Biochemist: How does a nanobody grip a patch where acidic and basic side chains mingle with small residues and a few greasy ones? Any polar group it buries gives up water and needs a new partner. The target is an excisionase family DNA-binding protein from Turicibacter sanguinis.

Target sequence: MAKVQVEIKDKKLLTVAEVSALLNISDPTIRKIIKAGDLPILRIGKNILIYAYEVDEFCKRMTHKQLDFETATWSDIDYSQIGA

Starting nanobody: DVQLVESGGGLVQAGGSLRLSCAASGFDISRDPMYWGRQAPGKGREWVSGIRANPDIAAYASSVKGRFTISRDNAKNTLYLQMNNLKPEDTALYYCAKRERGYAITTSLSDLDYWGQGTQVTVSS

Co-folded model of the target and the binder:
Amino acid sequence: MAKVQVEIKDKKLLTVAEVSALLNISDPTIRKIIKAGDLPILRIGKNILIYAYEVDEFCKRMTHKQLDFETATWSDIDYSQIGA
Amino acid sequence: DVQLVESGGGLVQAGGSLRLSCAASGFDISRDPMYWGRQAPGKGREWVSGIRANPDIAAYASSVKGRFTISRDNAKNTLYLQMNNLKPEDTALYYCAKRERGYAITTSLSDLDYWGQGTQVTVSS
């Protein structure tokens, strides 16, 4: 049987590669975000999948924030440091 | 109905120890990030510590790192703050807190939606 093609914007469950494409964030960086616990996942076998709703909620939570991967904490962006 | 009730505060000599408790109800403490904040007399609130699970991570303000330990007992739905080597500058009203939604630890107090009434810690010199 031919597989049904679904646009990324219409998918319910996304791969890491699809989230990488949607967010313009590299695959390794998405995996770091997942390891830090910032983006909830589910697994079917070994496959990491992300519910599309959680991608949107992640974007909302990260607005005005920066993630420190070493401490696995969010903090407010210091806009006085933005420039150059 | 989220409720957070702190206890275990008191008067202690500098160098002493206290363990604070925060009894939580209305949610499962094992799944949500939990926090301690404090407010010294005449000052604004200060973020002290946060803890989350999956992965297990604890974070601390630099002023308390190495002296304070955040932990929780999921069976009792209770958050703890073990405070060692207390200093007069640790004198404050201590609050536990949580965010409505989120998974990672935030250091932004404005992100915290629920706060307890607080328990007073006074450290004499």

Structural biologist: All the structures and changes in binding here are computed, with none measured. Numbering runs sequentially along each chain, without an antibody scheme, and every swap is in the binder.

Biochemist: What happens with Thr107 to Ser and Ser108 to Arg, in CDR3?

Structural biologist: The starting nanobody has no reliable placement on the target, so its residues have no assignable partners. The pair is computed to be unfavorable. It removes a methyl group and adds a long cation, but the mutant's placement is uncertain too, leaving the cause open.

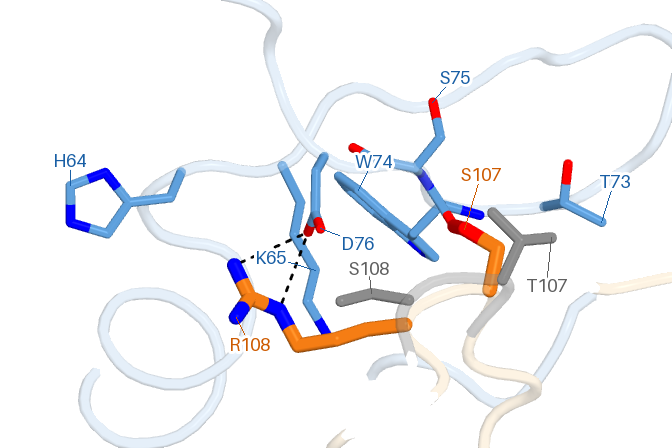
Thr107 to Ser and Ser108 to Arg near target Thr73, Trp74 and Asp76, with old side chains gray, new ones orange and target residues blue. The close-ups each come from a single predicted structure, whose polar contacts are dashed; some don't hold up in repeat predictions, and the text doesn't count them.

Biochemist: And Arg101 to Trp with Ser108 to Asn, in the same loop?

Structural biologist: Their original contacts are unknown, and this mutant underperforms the start in silico. Trading a charge for a broad ring, and a hydroxyl for an amide, yields no dependable complex to interpret.

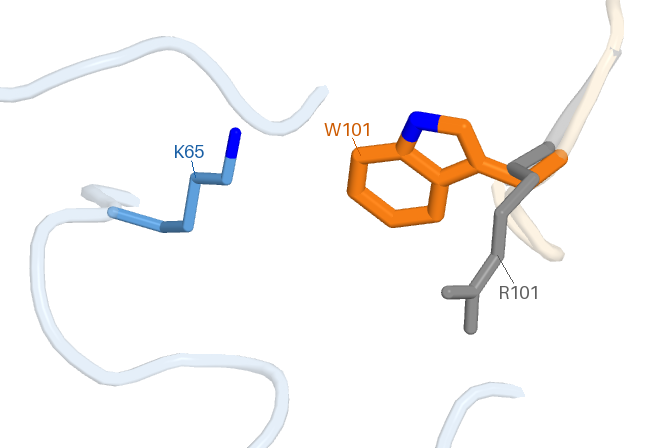
Arg101 to Trp near target Lys65, with the old binder laid onto the new pose.

Biochemist: What about Ala59 to Gln in CDR2 and Tyr103 to Trp in CDR3?

Structural biologist: That combination is predicted to be harmful. Both side chains grow, but with the binder still unplaced, I cannot blame either one.

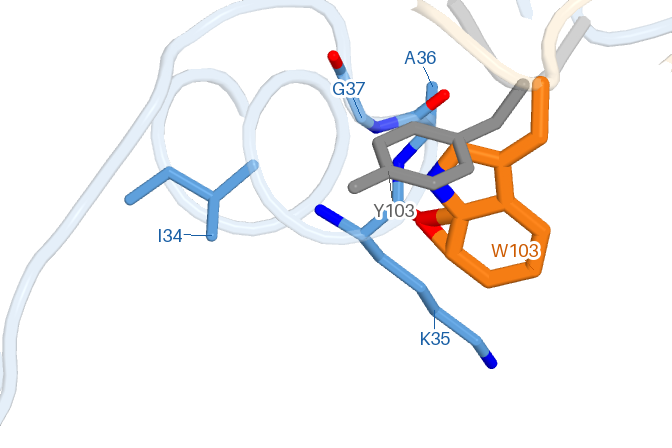
Tyr103 to Trp near target Ile34 through Gly37, with the old binder laid onto the new pose.

Biochemist: Suppose CDR3 takes Ile105 to Thr and Asp111 to Glu.

Structural biologist: This also underperforms the start in silico. One position becomes more polar and the other extends its acid, though no trustworthy contacts show which matters.

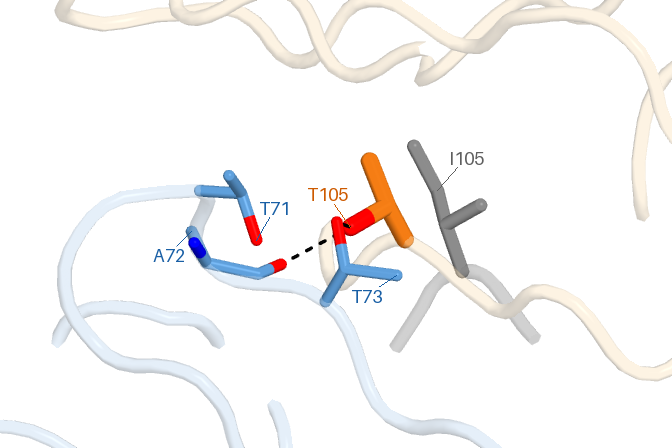
Ile105 to Thr beside target Thr71, Ala72 and Thr73.

Biochemist: And if Asp111 to Glu comes with Arg52 to Ser, in CDR2?

Structural biologist: The result is computed to be unfavorable, so the start remains the current lead. The complex is again unresolved. Both mutants carrying Glu111 fall behind, but neither isolates it.

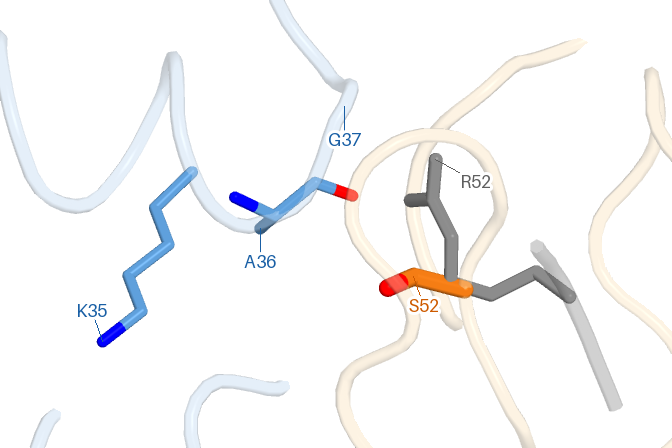
Arg52 to Ser beside target Lys35, Ala36 and Gly37.

Biochemist: How about Pro55 to Thr and Asp56 to Gly, neighbors in CDR2?

Structural biologist: Neither has known partners beforehand. The pair is predicted to be helpful, and this mutant becomes the current lead. A credible complex now appears, with Thr55 resting against target Ala36 and hydrogen bonding to its backbone. Gly56 makes no lasting contact. The new hydroxyl and a more flexible loop may work together, though their contributions cannot be separated.

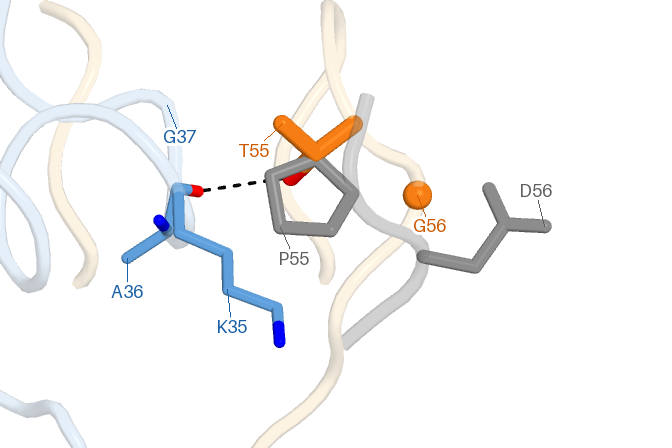
Pro55 to Thr and Asp56 to Gly beside target Lys35, Ala36 and Gly37.

Biochemist: From there, what do Thr55 to Phe and Tyr103 to Asp do?

Structural biologist: Thr55 has that backbone bond, while Tyr103 lies against target Pro40 and Arg61. The swaps are computed to be strongly unfavorable, and the placement becomes unreliable. Phenylalanine has no hydroxyl for the bond, and aspartate has no ring to cover proline, so either loss could contribute.

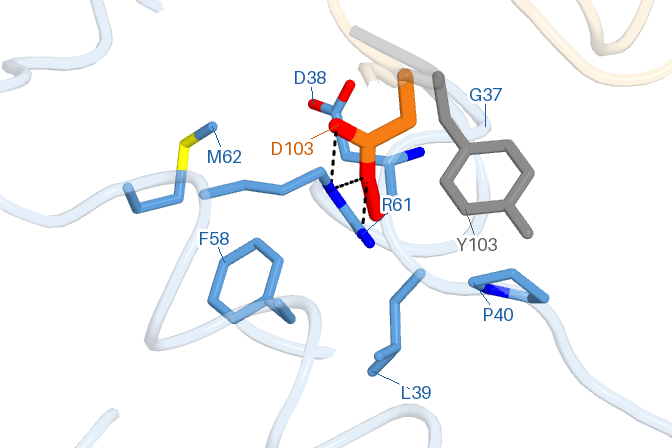
Tyr103 to Asp among target Asp38, Pro40, Arg61 and Met62.

Biochemist: What about Ile105 to Leu alone?

Structural biologist: Ile105 sits against target Thr73, and its backbone hydrogen bonds to that of target Trp74. Leucine is predicted to be harmful, leaving no well-defined complex. Isoleucine branches close to the main chain and favors extended conformations, which may support this backbone pairing. Branching may not suffice, since the earlier Thr105 mutant has it too.

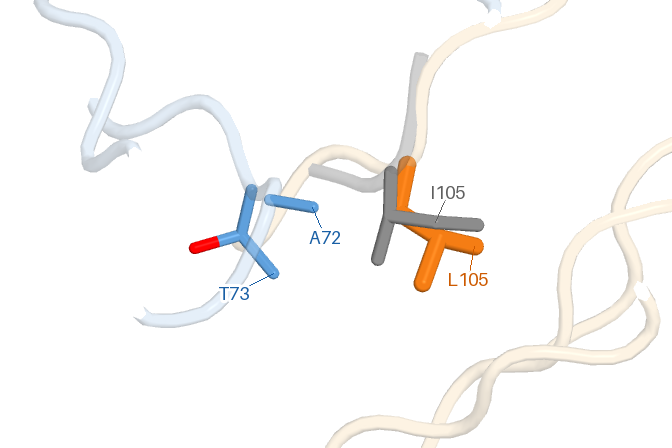
Ile105 to Leu beside target Ala72 and Thr73.

Biochemist: And Tyr103 to Asp paired with Ser110 to Asn, also in CDR3?

Structural biologist: Tyr103 covers target Pro40 and Arg61, whereas Ser110 only grazes target Asp76. The mutant underperforms the current lead in silico and cannot be placed with confidence. Losing the ring is the common suspect in both Asp103 mutants. An acid might attract Arg61, but it would also sit near target Asp38.

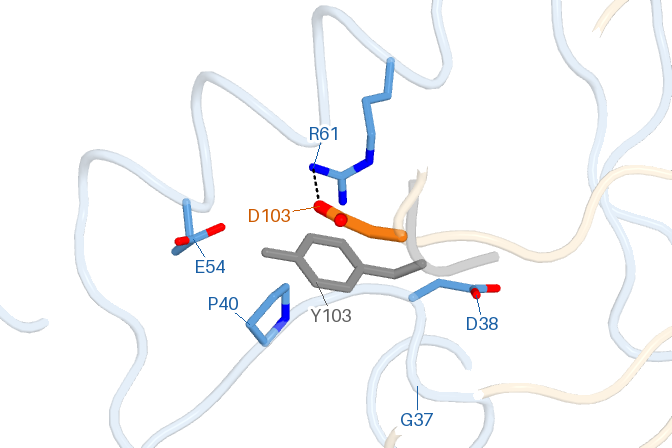
Tyr103 to Asp near target Asp38, Pro40, Glu54 and Arg61.

Biochemist: What does Asp111 to Thr do?

Structural biologist: Asp111 forms a salt bridge with target Lys65, while lying close to the like charge of target Asp76. The swap is computed to be unfavorable, and the binding geometry becomes uncertain. The bridge probably outweighs the repulsion. Reach may matter too, since neither Glu111 mutant advances despite keeping the charge.

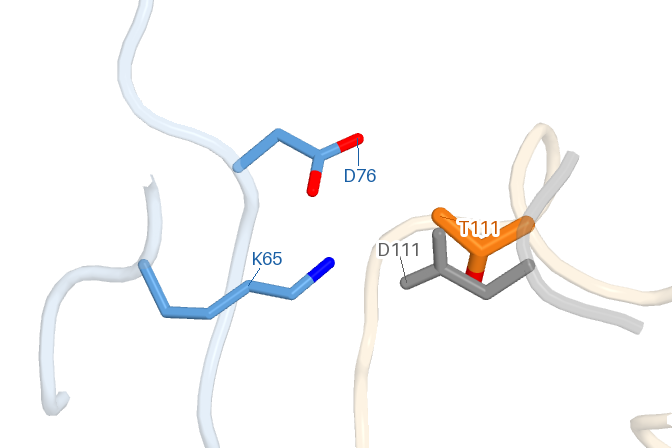
Asp111 to Thr near target Lys65 and Asp76.

Biochemist: Over in CDR1, how does Pro33 to Val fare?

Structural biologist: Pro33 has no persistent contact with the target. The valine mutant outperforms in silico and becomes the current lead. Val33 has no steady partner either, but binder Tyr103 now also leans on target Asp38. That suggests an indirect effect on how the loops settle.

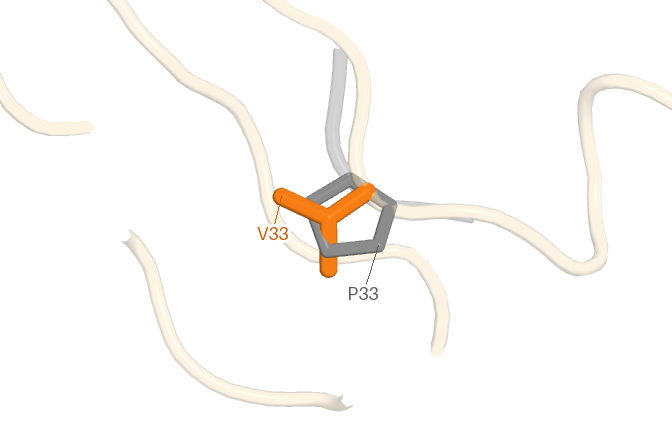
Pro33 to Val, with no target residue close enough to draw.

Biochemist: What follows from Thr55 to Gln with Ile105 to Asp?

Structural biologist: Thr55 holds target Ala36, and Ile105 engages target Thr73 and Trp74. Together the swaps are predicted to be very harmful. The binder sits differently, with Gln55 lacking a stable partner and Asp105 touching Trp74 and bridging to target Lys65. A new salt bridge apparently cannot repay the loss of the original backbone bonds and fit.

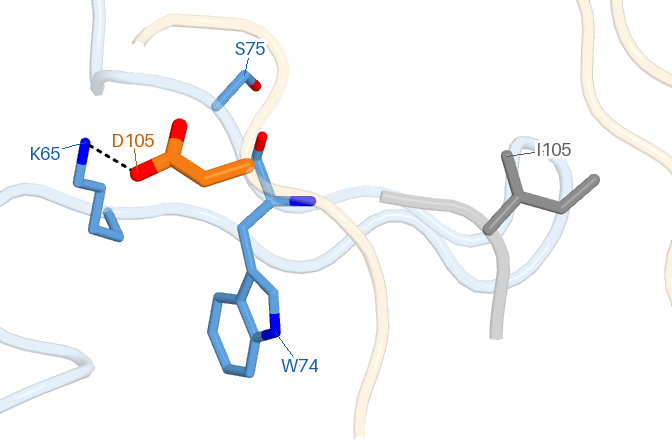
Ile105 to Asp near target Lys65, Trp74 and Ser75, with the old binder laid onto the new pose.

Biochemist: And Arg52 to Leu with Tyr103 to Phe?

Structural biologist: Arg52 hydrogen bonds to the backbones of target Ala36 and Ala72, rests on Ala36 and pairs with target Asp38. Tyr103 contacts target Asp38, Pro40 and Arg61. This mutant underperforms by a wide margin in silico, with no convincing placement. Leucine cannot replace arginine's polar bonds, which is a plausible cause, although tyrosine's missing hydroxyl could also count.

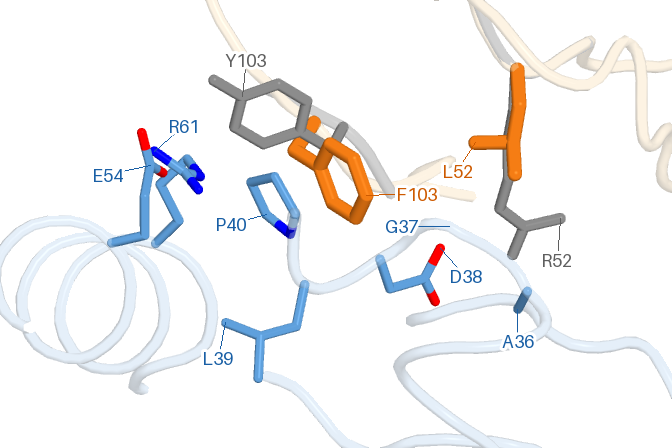
Arg52 to Leu and Tyr103 to Phe near target Ala36, Asp38, Pro40 and Arg61, with the mutant laid onto the earlier pose.

Biochemist: What about Ile57 to Thr, in CDR2?

Structural biologist: Ile57 presses against target Ala36. Threonine is computed to be favorable and joins the current lead. It only brushes Ala36, and binder Thr55 loses its packing there too. Those losses do not explain the gain, though a smaller, polar residue may suit a partly wet rim.

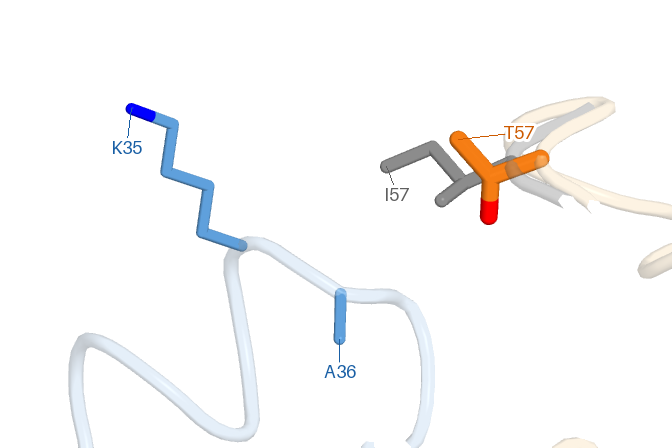
Ile57 to Thr beside target Lys35 and Ala36.

Biochemist: How do Asn54 to Tyr in CDR2 and Arg101 to Gly in CDR3 compare?

Structural biologist: Asn54 touches target Gly37 and hydrogen bonds to its backbone, while Arg101 just reaches target Arg61. The pair is predicted to be helpful, and both swaps carry forward. Tyr54 has no steady contact, and Gly101 still skims Arg61. Less charge repulsion is conceivable, but the earlier Trp101 mutant also removes that charge without benefit. Glycine's flexibility or Tyr54 could matter instead.

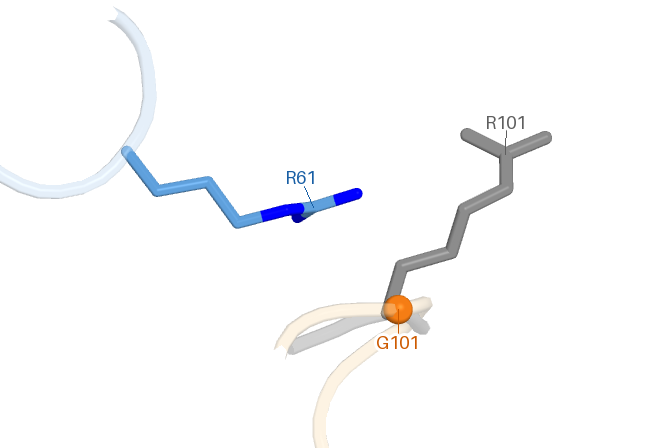
Arg101 to Gly beside target Arg61.

Biochemist: What does Ile29 to Phe do in CDR1?

Structural biologist: Ile29 has no regular target partner. The swap is predicted to be harmless but brings no clear gain, so the current lead stands. Phe29 likewise stays unengaged. Binder Thr55 regains packing on target Ala36, and Tyr103 touches and hydrogen bonds to target Glu54, while framework Trp47 leaves target Thr73. These shifts may cancel.

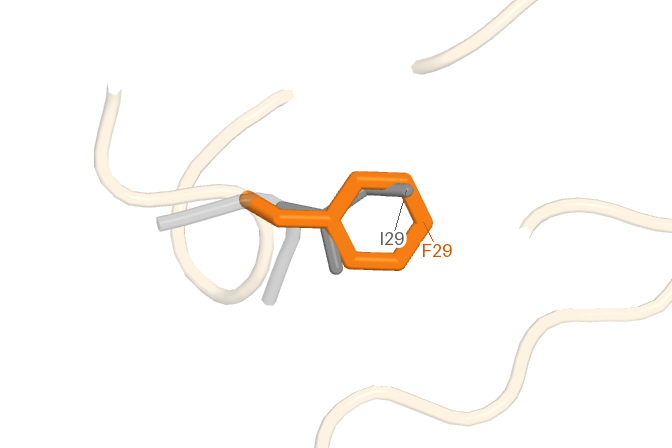
Ile29 to Phe, with no target residue near enough to show.

Biochemist: And Ile29 to Phe together with Ile105 to Leu?

Structural biologist: Ile29 is unengaged, and Ile105 still meets target Thr73 and Trp74. The combination is computed to be markedly unfavorable. Yet Leu105 keeps those contacts, binder Thr106 gains a bond to the Trp74 backbone, and Thr55 again rests on target Ala36. Binder Trp47 leaves Thr73, but it does so with Phe29 alone, so the contacts do not explain the drop. The single swaps point toward leucine, perhaps aggravated by Phe29.

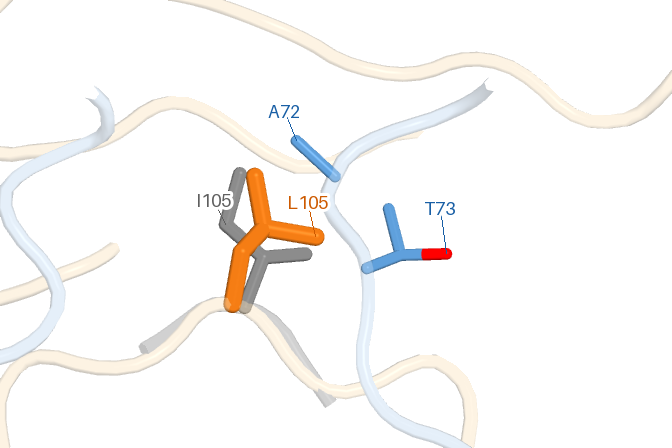
Ile105 to Leu near target Ala72 and Thr73.

Biochemist: Which design comes out best overall?

Structural biologist: The one combining Pro33 to Val, Asn54 to Tyr, Pro55 to Thr, Asp56 to Gly, Ile57 to Thr and Arg101 to Gly. It far outperforms the start in silico, with moderate confidence in its modelled interface.

Final sequence: DVQLVESGGGLVQAGGSLRLSCAASGFDISRDVMYWGRQAPGKGREWVSGIRAYTGTAAYASSVKGRFTISRDNAKNTLYLQMNNLKPEDTALYYCAKREGGYAITTSLSDLDYWGQGTQVTVSS

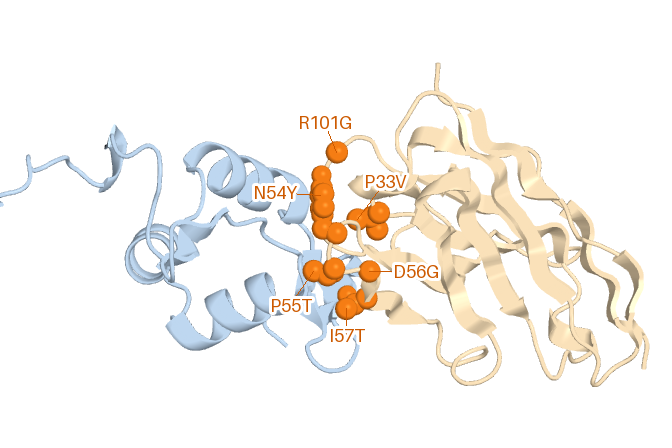
The whole final complex, with the target pale blue, the binder pale orange and side chains that differ from the start as orange spheres.

Biochemist: So what does this target want from a binder?

Structural biologist: The predictions favor partners for its exposed backbone. In CDR2, that means a long, positive hydrogen bond donor, Arg52, reaching target Ala36 and Ala72 while pairing with Asp38, and a small hydroxyl residue, Thr55, bonding to Ala36.

In CDR3, they favor Ile105 and Thr107 pairing with the target's Trp74 backbone and joining framework Trp47 against Thr73. An aromatic Tyr103 covers target Asp38 and Pro40, and a small Ala104 fits against target Asp38, Met62 and Trp74. Ser108 bonds to target Asp76, and the short acid Asp111 meets target Lys65. Of these positions, only 105 and 111 are backed by single swaps.

Around that core, they favor valine over proline at binder position 33 and threonine over isoleucine at 57. They argue against leucine at 105 or threonine at 111 and, less directly, against acids at 103 or 105, bulk at 55, or giving up Arg52. Extra contacts alone do not ensure better predicted binding.